Scientist: The target is a GGDEF domain-containing protein from an unclassified Colwellia, possibly just one domain of it: MSCSLTGALNRIGLRKCFDQLTPTDLQNLSIIFLNIDNYQDLSPNYGQPMADKILQLFVGEINITCRSSDTLVRWNTEEFLLACPDTTLAQAVAVADKIRANIVDSAWPKGIQLSCSTGVAQMHDEDLNHFVARANKALYKAKNTGSNRTAAA

The starting nanobody, numbered sequentially along its chain, is: QVQLQESGGGVVGPGGSLRLACAFSGRTDSIDLVAWFRQTPGEERDFVAAIALKTGDTSYGDFVEGRFTITRDNAKNTVNLQMNFLKPEDTADYYCAAVGLKLFFRGKDYWGQGTQVTVSS

Predicted starting complex, target first:
């Protein structure tokens, strides 16, 4: 189950991946929620084809940092979730910071300056929905405190 | 190969302030991020704050709510956590951790021995 524009999994694909994790995998499972800052400005200013291109390039930048065992999910239009097995919370924050730095430092089409905000969580004794909600809450805190930053649950 | 030592813990009344320090040494060119965690007895460690050493980017745990600030003193290889408006629920052992991206996919984080913070009413 994947998004044809970006190649990222959808939410159903995430559930399938999660169901295949061993108890050991769950012990050090982290997720990074990512939101492209000011994405809604791209289409009015540059056209929808450019906004779509930015999404594809954004995923490409995330994939440069990812391991083959990490799973990227498109959550909605400009939001993505990266699932990171065998990754502690501190390691996931470091990954999130590296992704954000790469996004800021990349040369985007038409001189666009792009950044993203991230929310990070490590799996505790909880179900998947609660786990994702914690990371999502952290993401919104990052956005509300200035964007282009990482918050963790 | 990396050594971490926390300091600055102590006892303070509600609303008070403390400044924790994490001195790190050894193969420090391999460290990408330094973080603070806290732990109360019988609970898992909670993420408090982190700073990326190359960029200075910071991140904070949800419960921090703007009360803590993490900074780096480049001259001293020290990461500081300024904690303001302390509450009794901030009482915990505070640990410093270091993460290197070379070890990002596998391996161990480096940890200090911890410093106790007690906020007593």
């Amino acid at each position: 189950m994947s998004c044809s524009l970006t190649g990222a999994l959808n939410r159903i694909g995430l559930r399938k991946c999660f169901d295949q994790l061993t108890p050991t995998d769950l012990q050090n499972l982290s997720i990074i929620f990512l939101n492209i800052d000011n994405y809604q400005d791209l289409s009015p200013n540059y056209g929808q084809p450019m906004a779509d291109k930015i999404l594809q390039l954004f995923v490409g930048e995330i994939n440069i940092t990812c391991r083959s065992s990490d799973t990227l999910v498109r959550w909605n239009t400009e939001e993505f979730l990266l699932a990171c097995p065998d990754t502690t919370l501190a390691q996931a924050v470091a990954v999130a910071d590296k992704i954000r730095a790469n996004i800021v430092d990349s040369a985007w089409p038409k001189g666009i300056q792009l950044s993203c905000s991230t929310g990070v969580a490590q799996m505790h004794d909880e179900d998947l929905n609660h786990f994702v909600a914690r990371a999502n809450k952290a993401l919104y805190k990052a956005k509300n405190t200035g964007s282009n930053r990482t918050a963790a649950a | 190969q990396v050594q971490l030592q926390e300091s600055g813990g102590g006892v303070v009344g509600p609303g008070g302030s403390l400044r924790l320090a994490c001195a790190f040494s050894g193969r420090t060119d391999s460290i990408d991020l330094v973080a603070w965690f806290r732990q109360t007895p019988g609970e898992e460690r909670d993420f408090v704050a982190a700073i990326a050493l190359k960029t200075g980017d910071t991140s904070y745990g949800d419960f921090v709510e703007g009360r803590f600030t993490i900074t780096r003193d480049n001259a001293k290889n020290t990461v500081n956590l300024q904690m303001n408006f302390l509450k009794p629920e901030d009482t915990a052992d505070y640990y410093c951790a270091a993460v290197g991206l070379k070890l990002f996919f596998r391996g161990k984080d480096y940890w200090g021995q911890g410093t106790q913070v007690t906020v007593s009413s």

Colleague: All the structures and binding outcomes we discuss are computed, not measured.

Scientist: The first candidate has G107->A, in the nanobody's CDR3. How does it fare?

Colleague: It is predicted to be strongly deleterious. G107 only grazes the target's Q91, yet with alanine the complex can't be modelled reliably. Glycine allows backbone angles that other residues resist, so the loop may need it to take its shape. The starting sequence remains the working design.

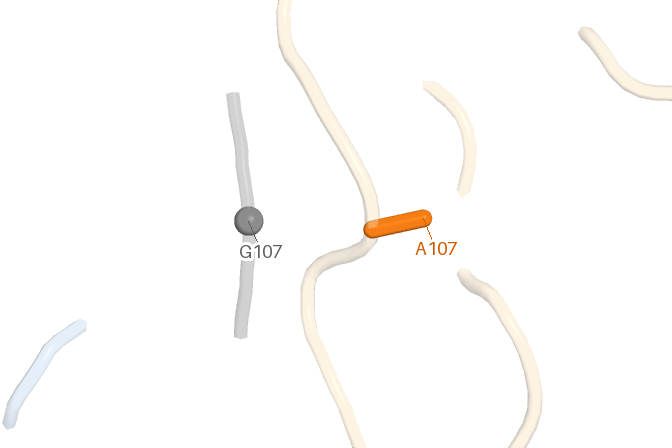
G107->A laid onto the earlier pose, with the old side chain gray and the new one orange; target residues, blue in these close-ups, are too distant to appear here. Dashes in these pictures mark polar contacts in a single prediction; the text goes by what most predictions agree on, which may be fewer bonds.

Scientist: What about T58->L, in CDR2?

Colleague: That is predicted to be neutral. Threonine and leucine both just brush the target's T150, so the extra hydrophobic bulk seems to find nothing to hold. We keep T58.

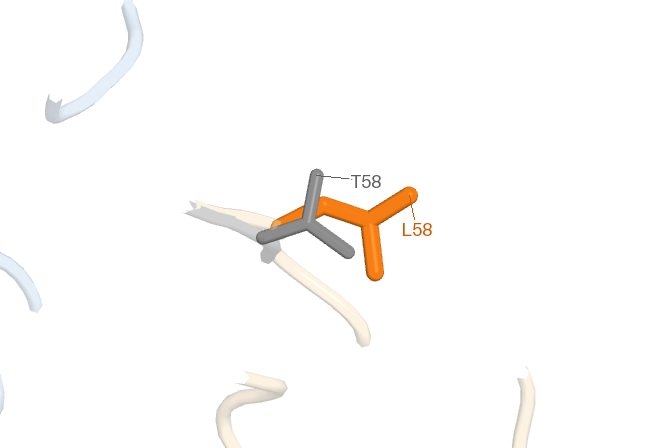
T58->L, with no target residue near enough to draw.

Scientist: And L33->P, in CDR1?

Colleague: It is computed to be very unfavorable, and we leave it behind. L33 rests against V93 and A94, a nonpolar patch on a target helix. With proline, no reliable binding arrangement emerges. Proline has less reach and constrains the backbone, and either could spoil that fit.

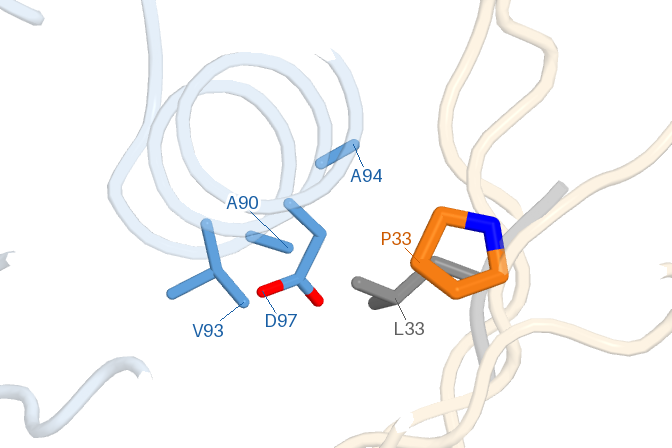
L33->P beside target residues A90, V93, A94 and D97.

Scientist: What does D57->S do in CDR2?

Colleague: It is predicted to improve binding. D57 forms a salt bridge with the target's R100, and serine replaces it with a hydrogen bond. Nearby, the binder's S59 gains a hydrogen bond to the target's D97, and the binder's Y60 gains a backbone hydrogen bond with T150. Giving up a salt bridge sounds costly, but D97 is also acidic, so a small neutral residue may suit this mixed-charge patch better. This becomes the working design.

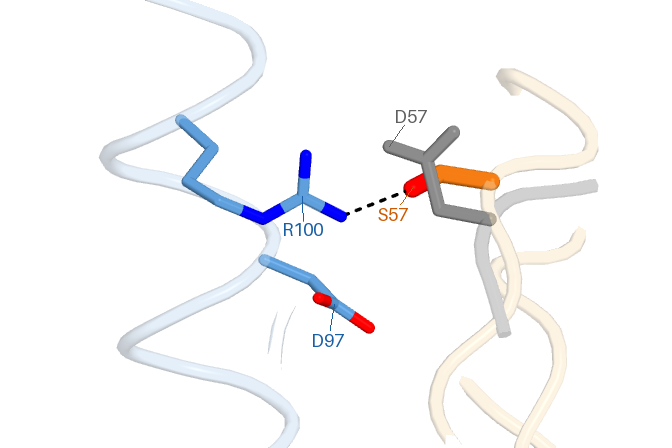
D57->S with target residues D97 and R100.

Scientist: Next is D109->Q, in CDR3.

Colleague: That is predicted to impair binding severely. D109 hydrogen bonds to the target's T88 and Q91, where a loop runs into the helix. Glutamine can also form hydrogen bonds, but the candidate has no dependable modelled complex. It is both longer and uncharged, and this comparison can't separate the two effects. D109 stays.

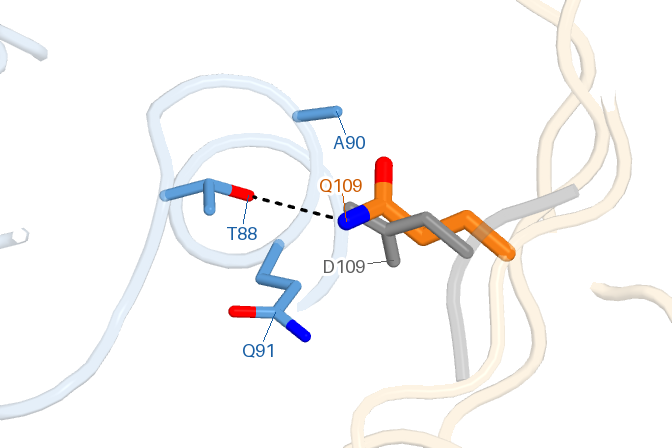
D109->Q near target residues T88, A90 and Q91.

Scientist: How does A50->I, in CDR2, compare?

Colleague: It is predicted to be highly deleterious, so we keep alanine. A50 makes slight contact with the target's V93, and with isoleucine the nanobody can't be placed with confidence. A light contact needn't mean there is spare room: the branched side chain may crowd the helix or neighboring binder residues.

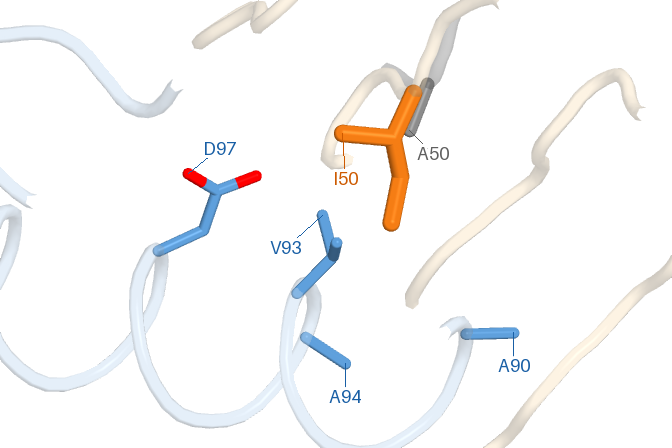
A50->I laid onto the earlier pose, near target residues A90, V93, A94 and D97.

Scientist: Suppose we return to position 57 with S57->R.

Colleague: The change is computed to be unfavorable. Serine's hydrogen bond to the target's R100 gives way to a close approach of two positive charges. The arginine does reach A101, and the binder's R106 gains a hydrogen bond to T87, but the S59 bond to D97 and the Y60 backbone bond to T150 disappear. Repulsion and bulk plausibly outweigh the gains. The working design keeps serine.

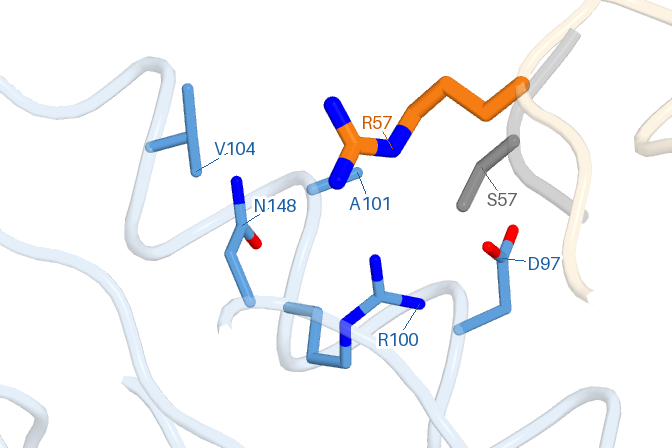
S57->R with target residues including D97, R100 and A101.

Scientist: And S59->I, also in CDR2?

Colleague: This one is predicted to be beneficial. S59 hydrogen bonds to the target's D97 and touches T150. Isoleucine gives up that bond but nestles against V93, T150 and A151, spanning the helix and a strand near the target's C-terminus. The binder's L101 also picks up contact with K98, while its F47 loses V93 and its Y60 loses backbone bonds to T150 and A152. Filling the space between helix and strand appears to be worth those losses, and we carry I59 forward.

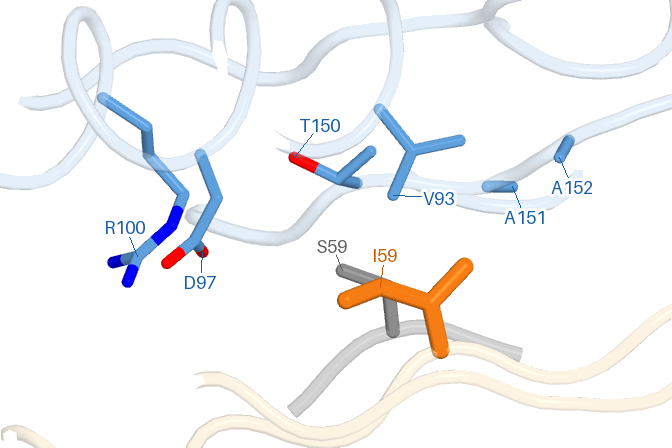
S59->I among target residues V93, D97, R100, T150, A151 and A152.

Scientist: What happens with L101->P, in CDR3?

Colleague: It is computed to be strongly unfavorable. L101 lies along A94, V95 and K98 of the target helix, whereas proline keeps no lasting contact. The binder's D62 gains a hydrogen bond involving the backbone with K141, evidently too little to compensate. Losing leucine's nonpolar surface probably matters, and proline may also distort the loop. We retain L101.

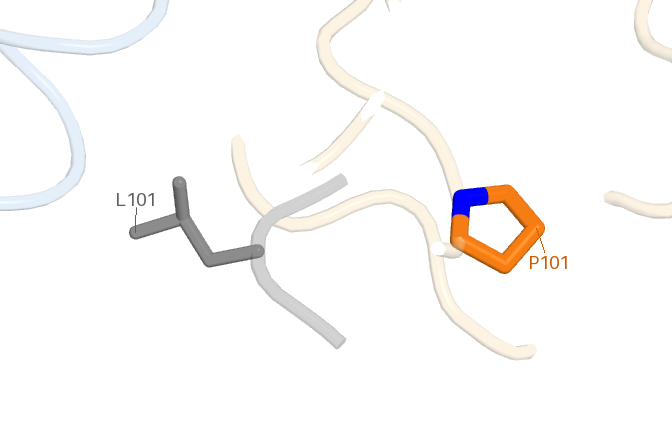
L101->P with the old binder laid onto the new pose, and no target residue close enough to show.

Scientist: The next candidate carries R106->S, in the same loop.

Colleague: Binding is predicted to be badly impaired. R106 forms a salt bridge with the target's D70 and lies against R67, despite their like charges. With serine there is no trustworthy model of the complex. It has neither the length nor the charge to engage D70, which suggests that arginine is an anchor here. R106 stays.

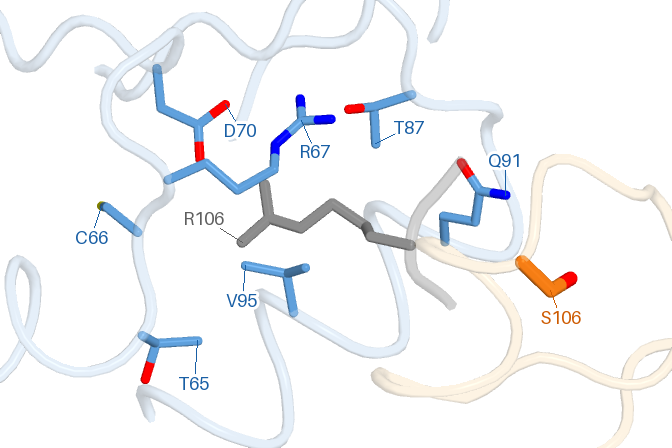
R106->S laid onto the earlier pose, with target residues including R67, D70, T87, Q91 and V95.

Scientist: What about D109->E?

Colleague: It is predicted to improve binding, and it joins the working design. Aspartate hydrogen bonds to the target's T88 and Q91. Glutamate keeps the bond to T88 and now sits against that residue instead of Q91. Those contacts alone don't explain the gain. Still, glutamate is about the size of the glutamine that fared so poorly on the earlier working design, so the negative charge looks important and the extra length acceptable.

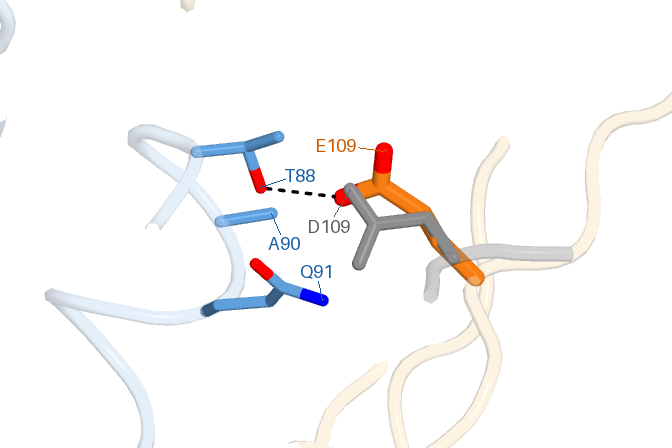
D109->E beside target residues T88, A90 and Q91.

Scientist: Now a combination: D29->S in CDR1, T58->P in CDR2 and K108->D in CDR3.

Colleague: Together they are computed to be favorable, and all three are carried forward. None of these positions holds a steady contact with the target, before or after. Elsewhere, the binder's I59 gains contact with D97, its Y60 regains the backbone bond with A152, and its D62 gains one involving the backbone with K141. Hydrogen bonds from the binder's T55 and S57 to D97, and from its G107 backbone to Q91, are lost. The effect may come through loop shape or overall charge, but no single change can take the credit.

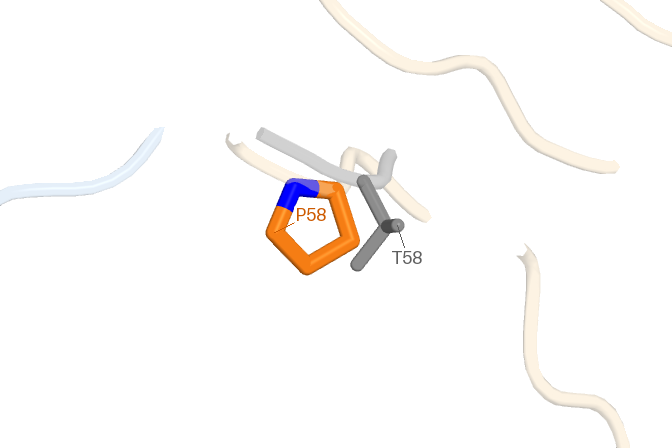
T58->P, one of the combined changes, with no target residue within drawing range.

Scientist: How about S57->G, I59->L and R106->L together?

Colleague: That set is predicted to be severely deleterious, and none of it is kept. In the working design, S57 hydrogen bonds to the target's R100, and I59 fits against V93, D97, T150 and A151. R106 pairs with D70, hydrogen bonds to T87 and lies along R67, Q91 and V95. The candidate yields no convincing bound arrangement. It removes a hydroxyl, reshapes a hydrophobic contact and drops a charge at once, so we can't apportion the damage.

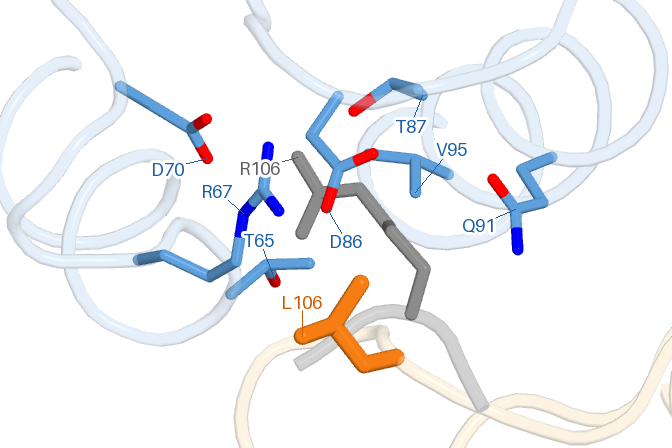
R106->L, one of the combined changes, with target residues including R67, D70, T87, Q91 and V95.

Scientist: What if I59->S restores the original residue?

Colleague: The reversal is computed to be very unfavorable. Of isoleucine's contacts with the target's V93, D97, T150 and A151, serine keeps only T150, and its earlier hydrogen bond to D97 doesn't return. That supports the idea that this spot needs filling. We stay with I59.

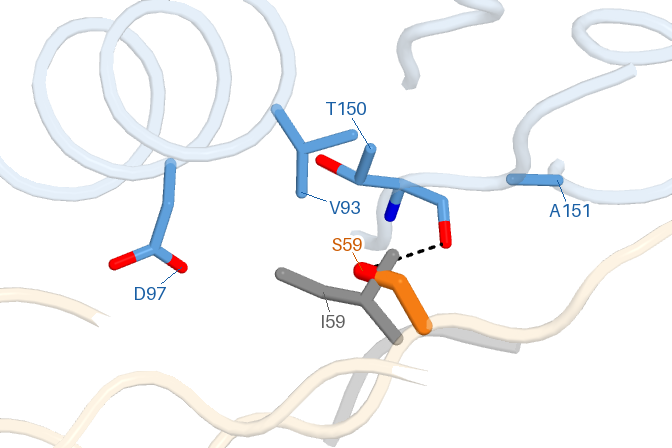
I59->S facing target residues V93, D97, T150 and A151.

Scientist: And L103->F, in CDR3?

Colleague: The prediction is neutral. L103 only skims the target's I64, and phenylalanine makes no persistent contact. The position seems peripheral, so the working design keeps leucine.

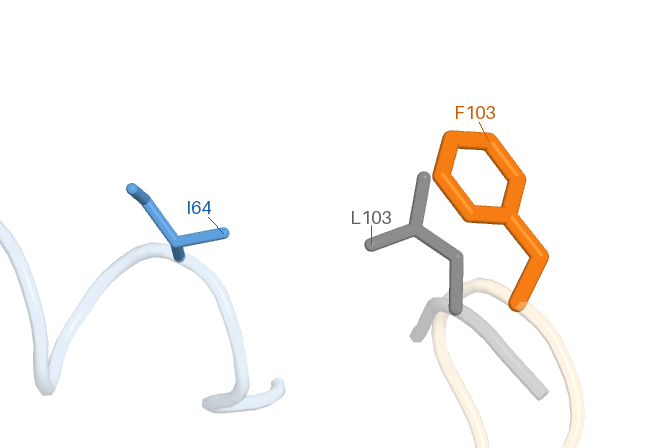
L103->F near target residue I64.

Scientist: What does I59->Y do?

Colleague: It is predicted to impair binding sharply, and we drop it. Isoleucine sits between the target's helix and strand, but with tyrosine no credible complex is found. The long, rigid ring with its polar tip is probably too much for that space.

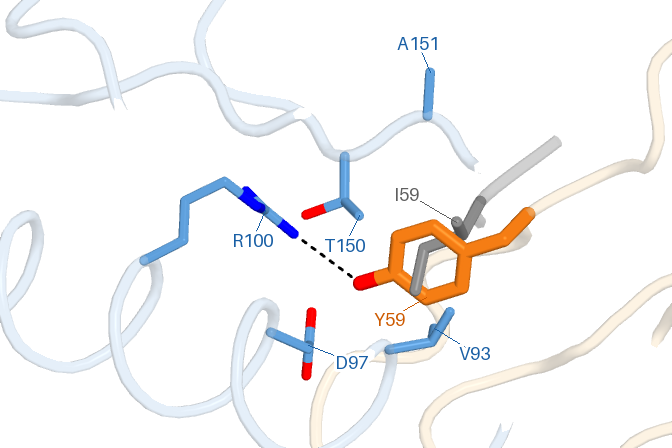
I59->Y among target residues V93, D97, R100, T150 and A151.

Scientist: And I59->L on its own?

Colleague: That is predicted to be strongly deleterious too. Leucine still touches the target's D97 and T150 but loses V93 and A151. The binder's Y60 loses its backbone bond with A152, although its G107 regains one to Q91. Leucine and isoleucine are the same size, so shape is the likely cause: isoleucine branches closer to the backbone. This change alone could account for the poor result of the combination containing it, though that doesn't clear the other two. I59 stays.

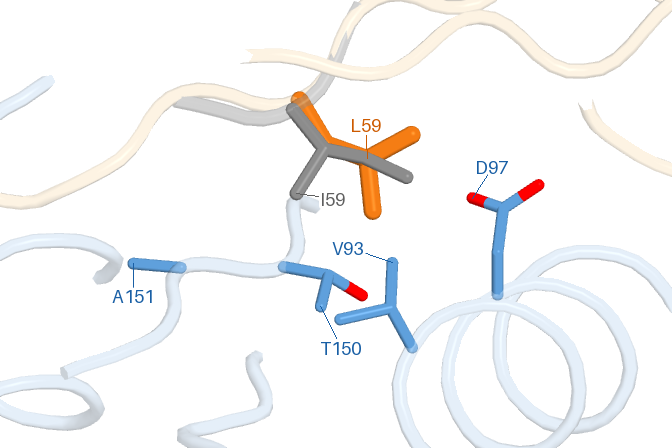
I59->L with target residues V93, D97, T150 and A151.

Scientist: Which design comes out best overall?

Colleague: The one combining D29->S, D57->S, T58->P, S59->I, K108->D and D109->E. It is predicted to bind far better than the starting nanobody, and its interface is modelled with confidence.

Its sequence is: QVQLQESGGGVVGPGGSLRLACAFSGRTSSIDLVAWFRQTPGEERDFVAAIALKTGSPIYGDFVEGRFTITRDNAKNTVNLQMNFLKPEDTADYYCAAVGLKLFFRGDEYWGQGTQVTVSS

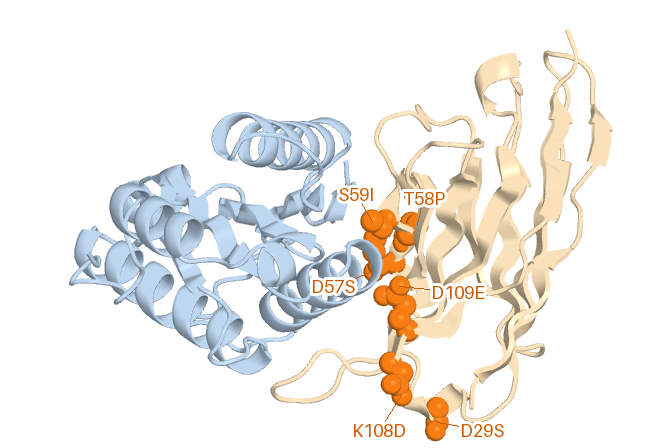
The whole final complex, with the target pale blue, the binder pale orange and the side chains that differ from the start as orange spheres.

Scientist: So what does this target want from a binder?

Colleague: The predictions favor nonpolar cover for the target helix from L89 to K98, supplied by the binder's L33, F37, F47, V99 and L101, though only L33 and L101 are tested by changes. They favor isoleucine at binder position 59, between that helix and the T150 to A152 strand, with the binder's Y60 and D62 making backbone bonds to A152.

Around this core, they favor a small, neutral hydrogen-bonding residue at 57 facing the target's R100, arginine at 106 reaching D70 and T87, and an acid at 109, preferably glutamate, beside T88.

They disfavor proline at 33 or 101, added bulk at 50 or 107, arginine at 57, serine at 106 and glutamine at 109. At 59, serine, tyrosine and even leucine are poor substitutes. Larger hydrophobic residues at the peripheral positions 58 and 103 bring no predicted gain.